Designing a nanobody against an Azospirillum nuclear transport factor 2 family protein

Target, a nuclear transport factor 2 family protein from Azospirillum, or possibly one domain of it: MTLPSPVLAYIDADGRNDGVALIDAFAPDAAVKDEGRTHVGQKAIGAWWRAAKAKYQHVIEPLESTEDGRTTRVLVNVTGQFPGTPARMVFAFRVEDSRIAGLEITP

Starting binder, a nanobody (VHH): QVQLVESGGALVQPGGSLRLSCAASGFTVGRYSMRWYRQAPGKEREWVAGIRGYSGTTKYEDSVKGRFTISRDDARNTVYLQMNSLKPEDTAVYYCAKESFSFSHGFQVYWGQGTQVTVSS

Modelled complex:
Amino acid sequence: MTLPSPVLAYIDADGRNDGVALIDAFAPDAAVKDEGRTHVGQKAIGAWWRAAKAKYQHVIEPLESTEDGRTTRVLVNVTGQFPGTPARMVFAFRVEDSRIAGLEITP
Amino acid sequence: QVQLVESGGALVQPGGSLRLSCAASGFTVGRYSMRWYRQAPGKEREWVAGIRGYSGTTKYEDSVKGRFTISRDDARNTVYLQMNSLKPEDTAVYYCAKESFSFSHGFQVYWGQGTQVTVSS
């Protein structure tokens, strides 16, 4: 599985619980859309990520990826402190200028 | 909007068979864990069978193993429960359930309205 550099940076930072590195993978005005909620900018994205980690202590495992234009869709196995774990989700990363410009997370 | 509509419940004699259907809209059944539950009068709702999203791995409660089969038809966006060798103990309202997780909304279960299965002579 070959992934763009900022997508790899996201996955690696998430696995190490490194919020600084995680935020750095995003463009300054990037957005994360998570089931109808949108977090715009590095500050909001960091807050979203830290809250999710604190609540679920989740671990992500990339399983497969596909490319569609500038979007890399990664099928992710998510294990954490929630009923029905693990969950399978799709992380759709839009990459611009070697940074994540957008991330949409869907089932 | 997420909707689950169960059908196929009926009155049947012991030893008979029924196939329940759960038609889904607002989401793709193959991406989620889908489950059947049942609730007999005066009892708690209990899990019966499940099919995992993506892999399609199935699991069954012990008392129905070998008699019930869960399946799904991705083209019709429908989950089925084939019930064979029915016993009076299987009498219940049967519910289809979608289980999902998101970081923003947490773990959620969406229920259908249920379909009545009655097994009696």

Numbering is sequential along each chain and follows no antibody scheme. All structures and outcomes here are computed, not measured.

The site centres on a largely hydrophobic pocket lined by target Trp48, Ala52, His58, Val78, Met89, Phe91 and Ile105. The binder's third complementarity-determining loop, CDR3, places Phe103 there and also reaches the target's acidic Asp34 and Glu35 and its Pro83 loop. CDR2 lies by target Arg88, and CDR1 by target Pro107. Each variant is made from, and compared with, the best design so far, called the baseline.

1. Predicted binding under Y54I and F101I is greatly impaired. In the baseline, binder Tyr54 rests on target Leu75 and Arg88, and binder Phe101 on target Tyr56, Phe82, Ala87 and Met89. The variant has no reliable modelled placement. Branched isoleucine probably covers these surfaces less well than a flat ring, though either swap could be responsible.

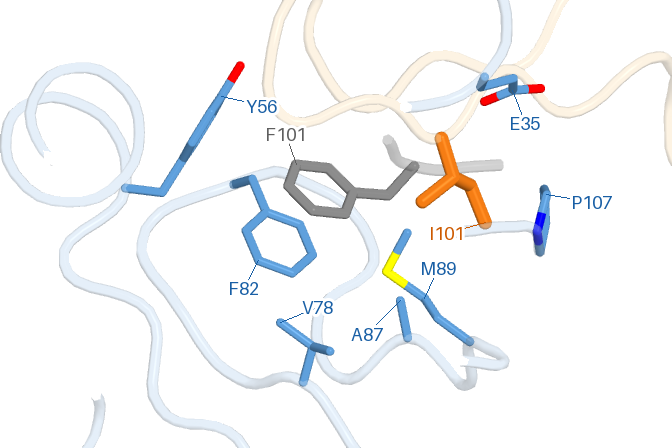
F101I, with the old side chain gray, the new one orange and target residues, including Tyr56, Phe82 and Met89, blue. Only one of the repeated predictions is pictured each time, with dashes for its possible hydrogen bonds; some don't hold up in repeat predictions, and the text doesn't count them.

2. Swap in F101L and the nanobody ends up a weaker predicted binder. Leucine keeps the position hydrophobic, yet the complex can no longer be modelled with confidence. This single swap suggests that the patch around target Tyr56 and Phe82 needs the size or flatness of an aromatic ring.

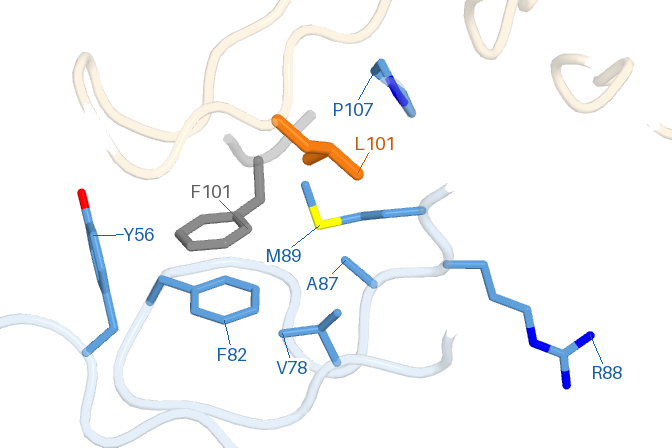
F101L beside target Tyr56, Phe82, Ala87 and Met89.

3. With Y54V and S104I, the nanobody is expected to bind less strongly. Binder Ser104 hydrogen-bonds to target Asp34 through both side chain and backbone, and lies against target Arg37. Isoleucine lacks its hydroxyl, while valine removes the ring of binder Tyr54. Either loss may matter, and no dependable structure separates them.

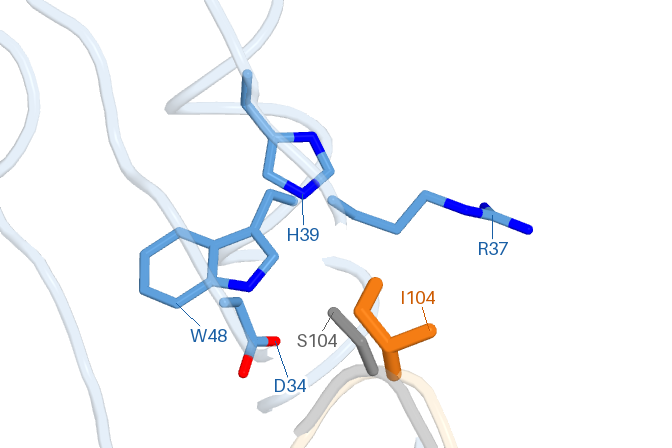
S104I beside target Asp34, Arg37, His39 and Trp48.

4. Modelled binding under S102I is severely impaired. Binder Ser102 sits against target Glu35, between the binder's Phe101 and Phe103. The variant's placement is uncertain, but a bulky hydrophobic group plausibly suits this acidic edge poorly and disturbs the neighbouring rings.

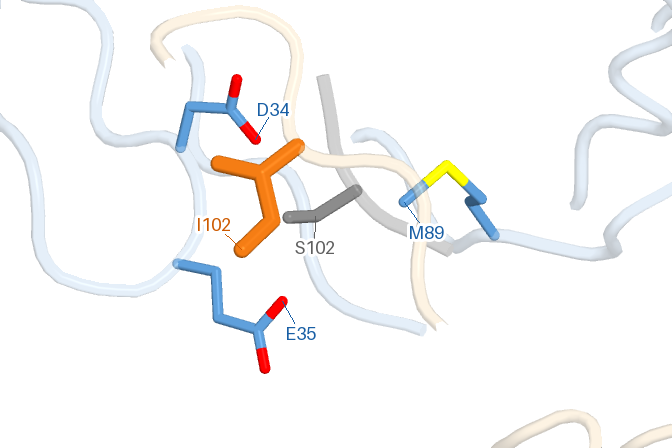
S102I beside target Asp34, Glu35 and Met89.

5. Swap in Y32W and F103Y and the prediction is a much weaker binder. Binder Tyr32 ordinarily touches target Pro107, while binder Phe103 fills the pocket. No convincing complex emerges. Burying a tyrosine hydroxyl among mostly nonpolar side chains may be costly, although the larger Trp32 could also contribute.

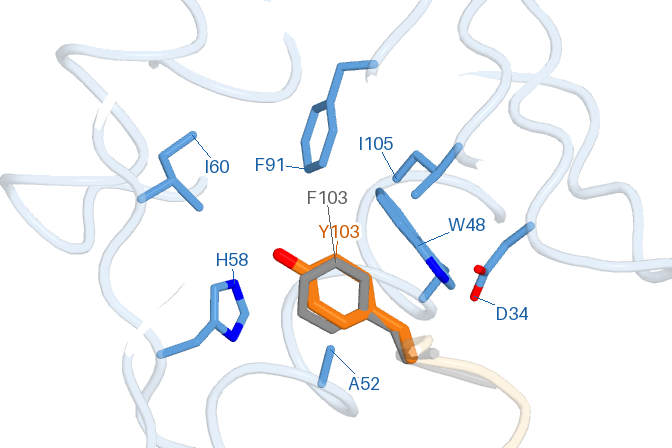
F103Y among target Trp48, Ala52, His58, Phe91 and Ile105.

6. With S33L and F107Y, the nanobody is predicted to bind more strongly. Binder Leu33 grazes target Gly84, where serine makes no lasting contact, and binder Tyr107 keeps the ring's contacts with target Pro83 and Gly84. Binder Tyr54 also gains contact with target Pro107. Fuller surface coverage may explain the gain, and both swaps enter the baseline.

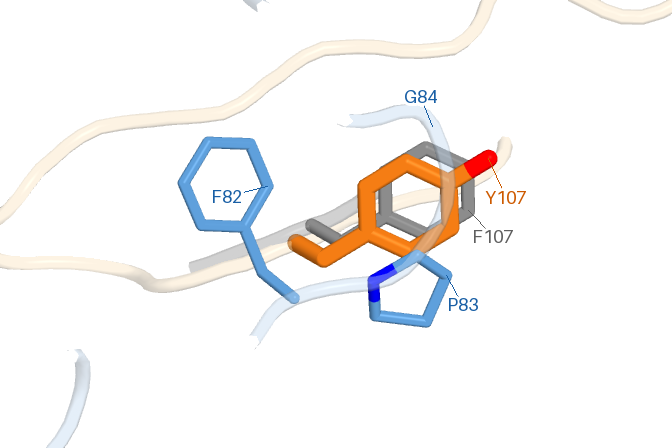
F107Y beside target Phe82, Pro83 and Gly84.

7. Computed binding under S102K and G106I is greatly impaired. Lysine might seem a good partner for target Glu35, which binder Ser102 touches, but the variant cannot be placed reliably. Lysine may be too long, or isoleucine may strain the loop where binder Gly106 brushes target Tyr56.

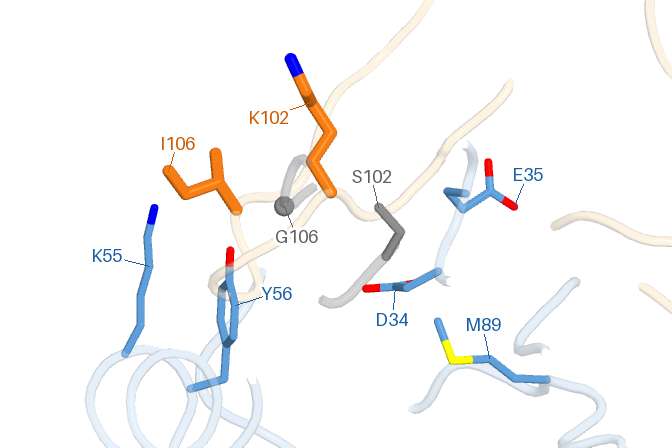
S102K and G106I laid onto the baseline's pose, near target Asp34, Glu35, Lys55 and Tyr56.

8. Swap in R31K and S102T and the nanobody ends up a weaker predicted binder. Binder Arg31 lies against target Pro107 and hydrogen-bonds to its backbone, whereas lysine hardly reaches it. Binder Thr102 retains the contact with target Glu35. The visible loss is at position 31, but threonine may share the blame.

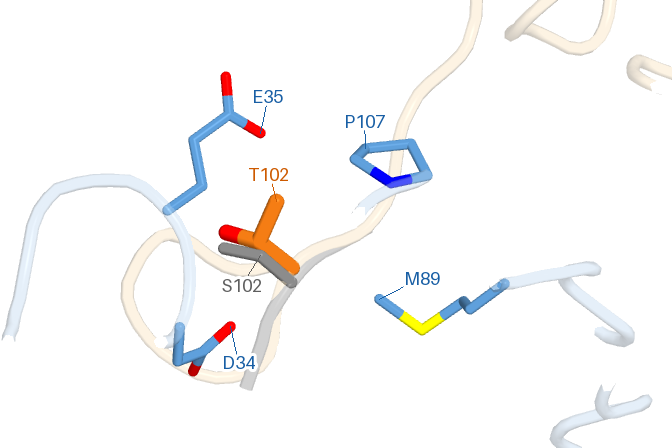
S102T beside target Asp34, Glu35, Met89 and Pro107.

9. With R52W, the nanobody is expected to bind more strongly. Binder Arg52 hydrogen-bonds to the target backbone at Pro86, and tryptophan does so at both Gly84 and Pro86. The indole probably fits this loop better, and it removes a positive charge that lies near target Arg88 in the starting model. Trp52 joins the baseline.

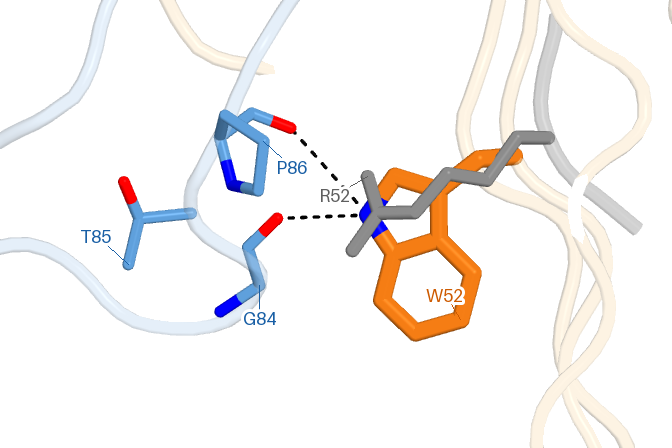
R52W beside target Gly84, Thr85 and Pro86.

10. Predicted binding under T57D and H105G is improved. Glycine gives up binder His105's packing and hydrogen bond with target Glu35, and binder position 57 has no steady contact before or after. Binder Ser104, however, gains a hydrogen bond to target His39. Glycine may let CDR3 settle differently, though the contacts explain little. Both swaps are carried forward.

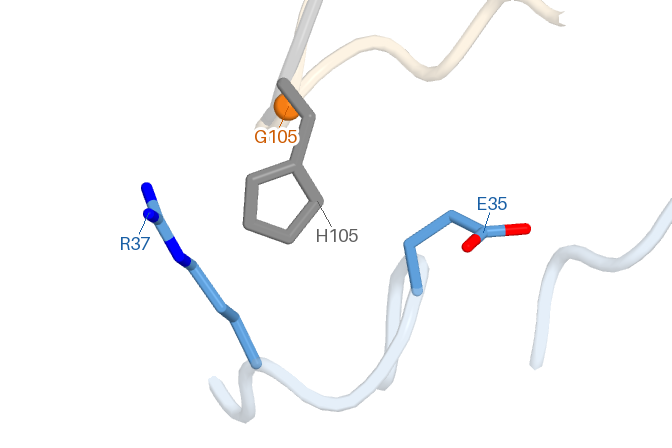
H105G beside target Glu35 and Arg37.

11. Swap in W52S and Y107F and the modelled binder is far weaker. Serine loses binder Trp52's hold on target Gly84 and Pro86, and binder Leu33 also leaves Gly84, while binder Phe107 still meets that loop. New links from binder Ser55 and Asp57 to target Arg88 do not compensate. Losing tryptophan seems the likelier cause.

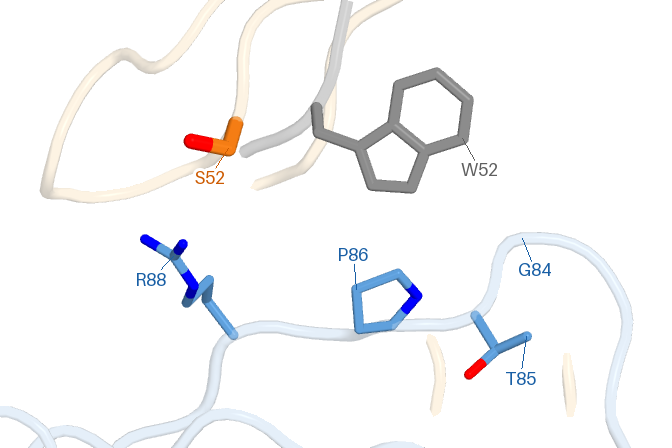
W52S beside target Gly84, Pro86 and Arg88.

12. With S55T, the nanobody is predicted to bind less strongly. Threonine hydrogen-bonds to target Arg88, which serine only brushes, and binder Asp57 forms a salt bridge to the same arginine. However, binder Trp52 loses its bond to target Gly84, and binder Ser104 its packing on target Asp34 and bond to target His39. These losses apparently outweigh the gains.

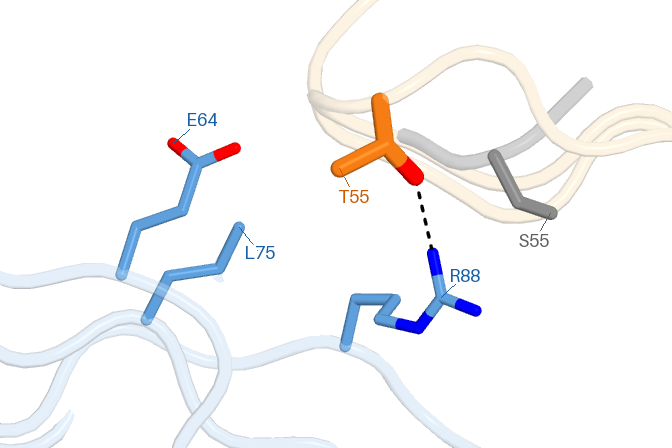
S55T beside target Glu64, Leu75 and Arg88.

13. Computed binding under R35F and W52Q is severely impaired. In the baseline, binder Arg35 only skims target Gly84, whereas binder Trp52 grips that loop. The variant yields no trustworthy complex. Glutamine can hydrogen-bond but lacks the indole's broad face, and phenylalanine might disturb the binder's own packing.

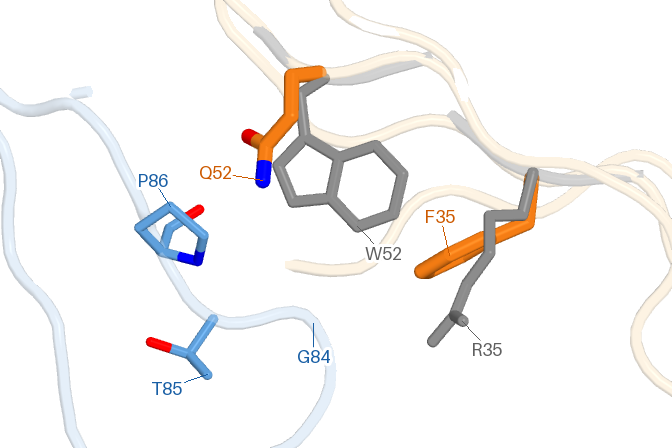
W52Q and R35F laid onto the baseline's pose, near target Gly84, Thr85 and Pro86.

14. Swap in S104T and Y107L and the prediction is a weaker binder. Binder Thr104 keeps the hydrogen bonds to target Asp34 and His39 and adds one to Trp48, but loses a backbone bond to Arg37. Binder Leu107 still touches target Pro83. Elsewhere, binder Gly106 gains a bond to target Tyr56, and binder Arg31 loses one to target Pro107. These mixed changes identify no clear cause.

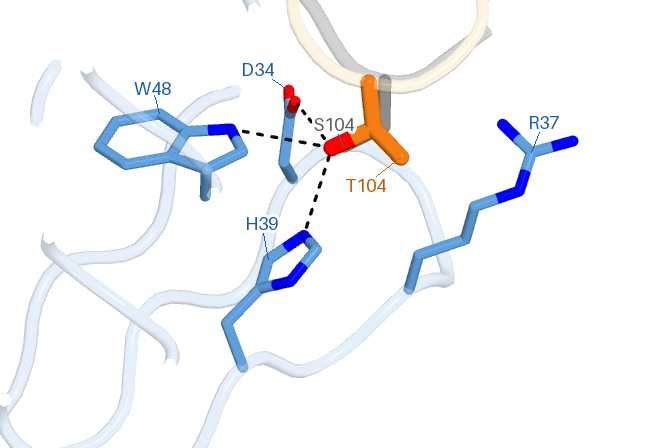
S104T beside target Asp34, Arg37, His39 and Trp48.

15. With G53S and S55T, the nanobody is expected to bind more strongly. Binder Thr55 and Asp57 engage target Arg88 as in variant 12, and binder Ser104 again loses target His39, but binder Trp52 now keeps its bond to target Gly84. Binder Ser53 is the only difference from that variant. Like glycine, it scarcely touches target Arg88, so it may act by shaping CDR2. Both swaps enter the baseline.

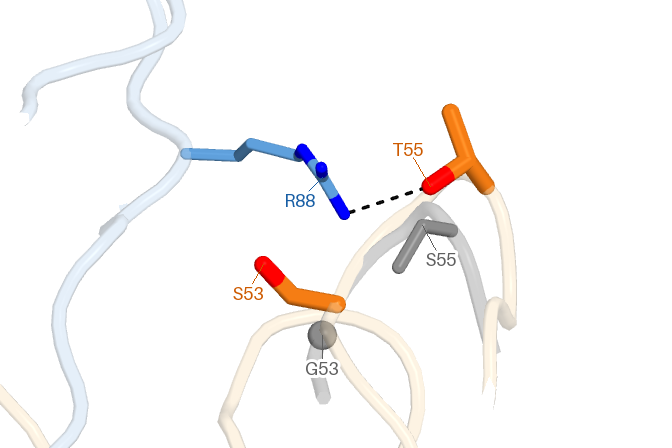
G53S and S55T beside target Arg88.

16. Predicted binding under S53R and Y107I is greatly impaired. Binder Arg53 reaches target Pro107 and hydrogen-bonds to its backbone, and binder Ile107 touches target Phe82 as well as Pro83. Yet binder Leu33 and Trp52 lose their contacts with target Gly84, and Trp52 its packing on target Pro86. The new contacts seem to cost the binder its fit against this loop.

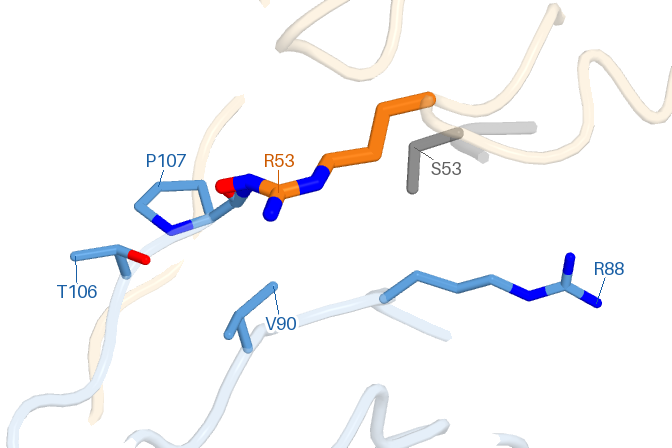
S53R beside target Arg88, Val90, Thr106 and Pro107.

The best design overall is variant 15, which carries S33L, R52W, G53S, S55T, T57D, H105G and F107Y. Its interface is modelled with confidence, and it is predicted to bind far better than the starting nanobody.

Final sequence: QVQLVESGGALVQPGGSLRLSCAASGFTVGRYLMRWYRQAPGKEREWVAGIWSYTGDTKYEDSVKGRFTISRDDARNTVYLQMNSLKPEDTAVYYCAKESFSFSGGYQVYWGQGTQVTVSS

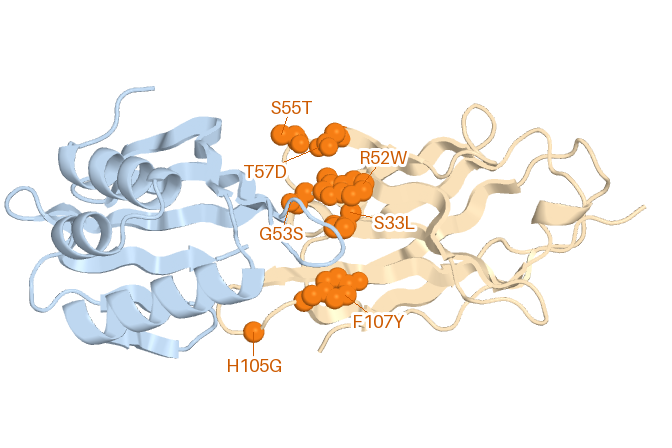
The final complex, with the target pale blue, the binder pale orange and side chains that differ from the start as orange spheres.

The predictions favor a CDR3 with phenylalanine at 101, against target Tyr56 and Phe82, and at 103, in the hydrophobic pocket. Small serines at binder positions 102 and 104 suit the acidic edge formed by target Glu35 and Asp34, and glycine is accepted at binder position 105. Along the target loop from Pro83 to Pro86, they favor binder Trp52, which offers both packing and hydrogen bonding, with hydrophobic Leu33 and aromatic Tyr107. Target Arg88 is best met by the binder's Tyr54 ring, Thr55 hydroxyl and Asp57 carboxylate, with Thr55 favored only alongside Ser53. Binder Arg31, Tyr32 and Tyr54 cover target Pro107.

In the binder, the predictions disfavor aliphatic replacements at 101 and larger side chains at 102. On the evidence of paired swaps only, they also disfavor tyrosine at 103, branched residues at 54, 104 or 107, and smaller polar residues at 52. An added hydrogen bond or salt bridge appears not to pay when it loosens the hold on the target's Gly84 loop.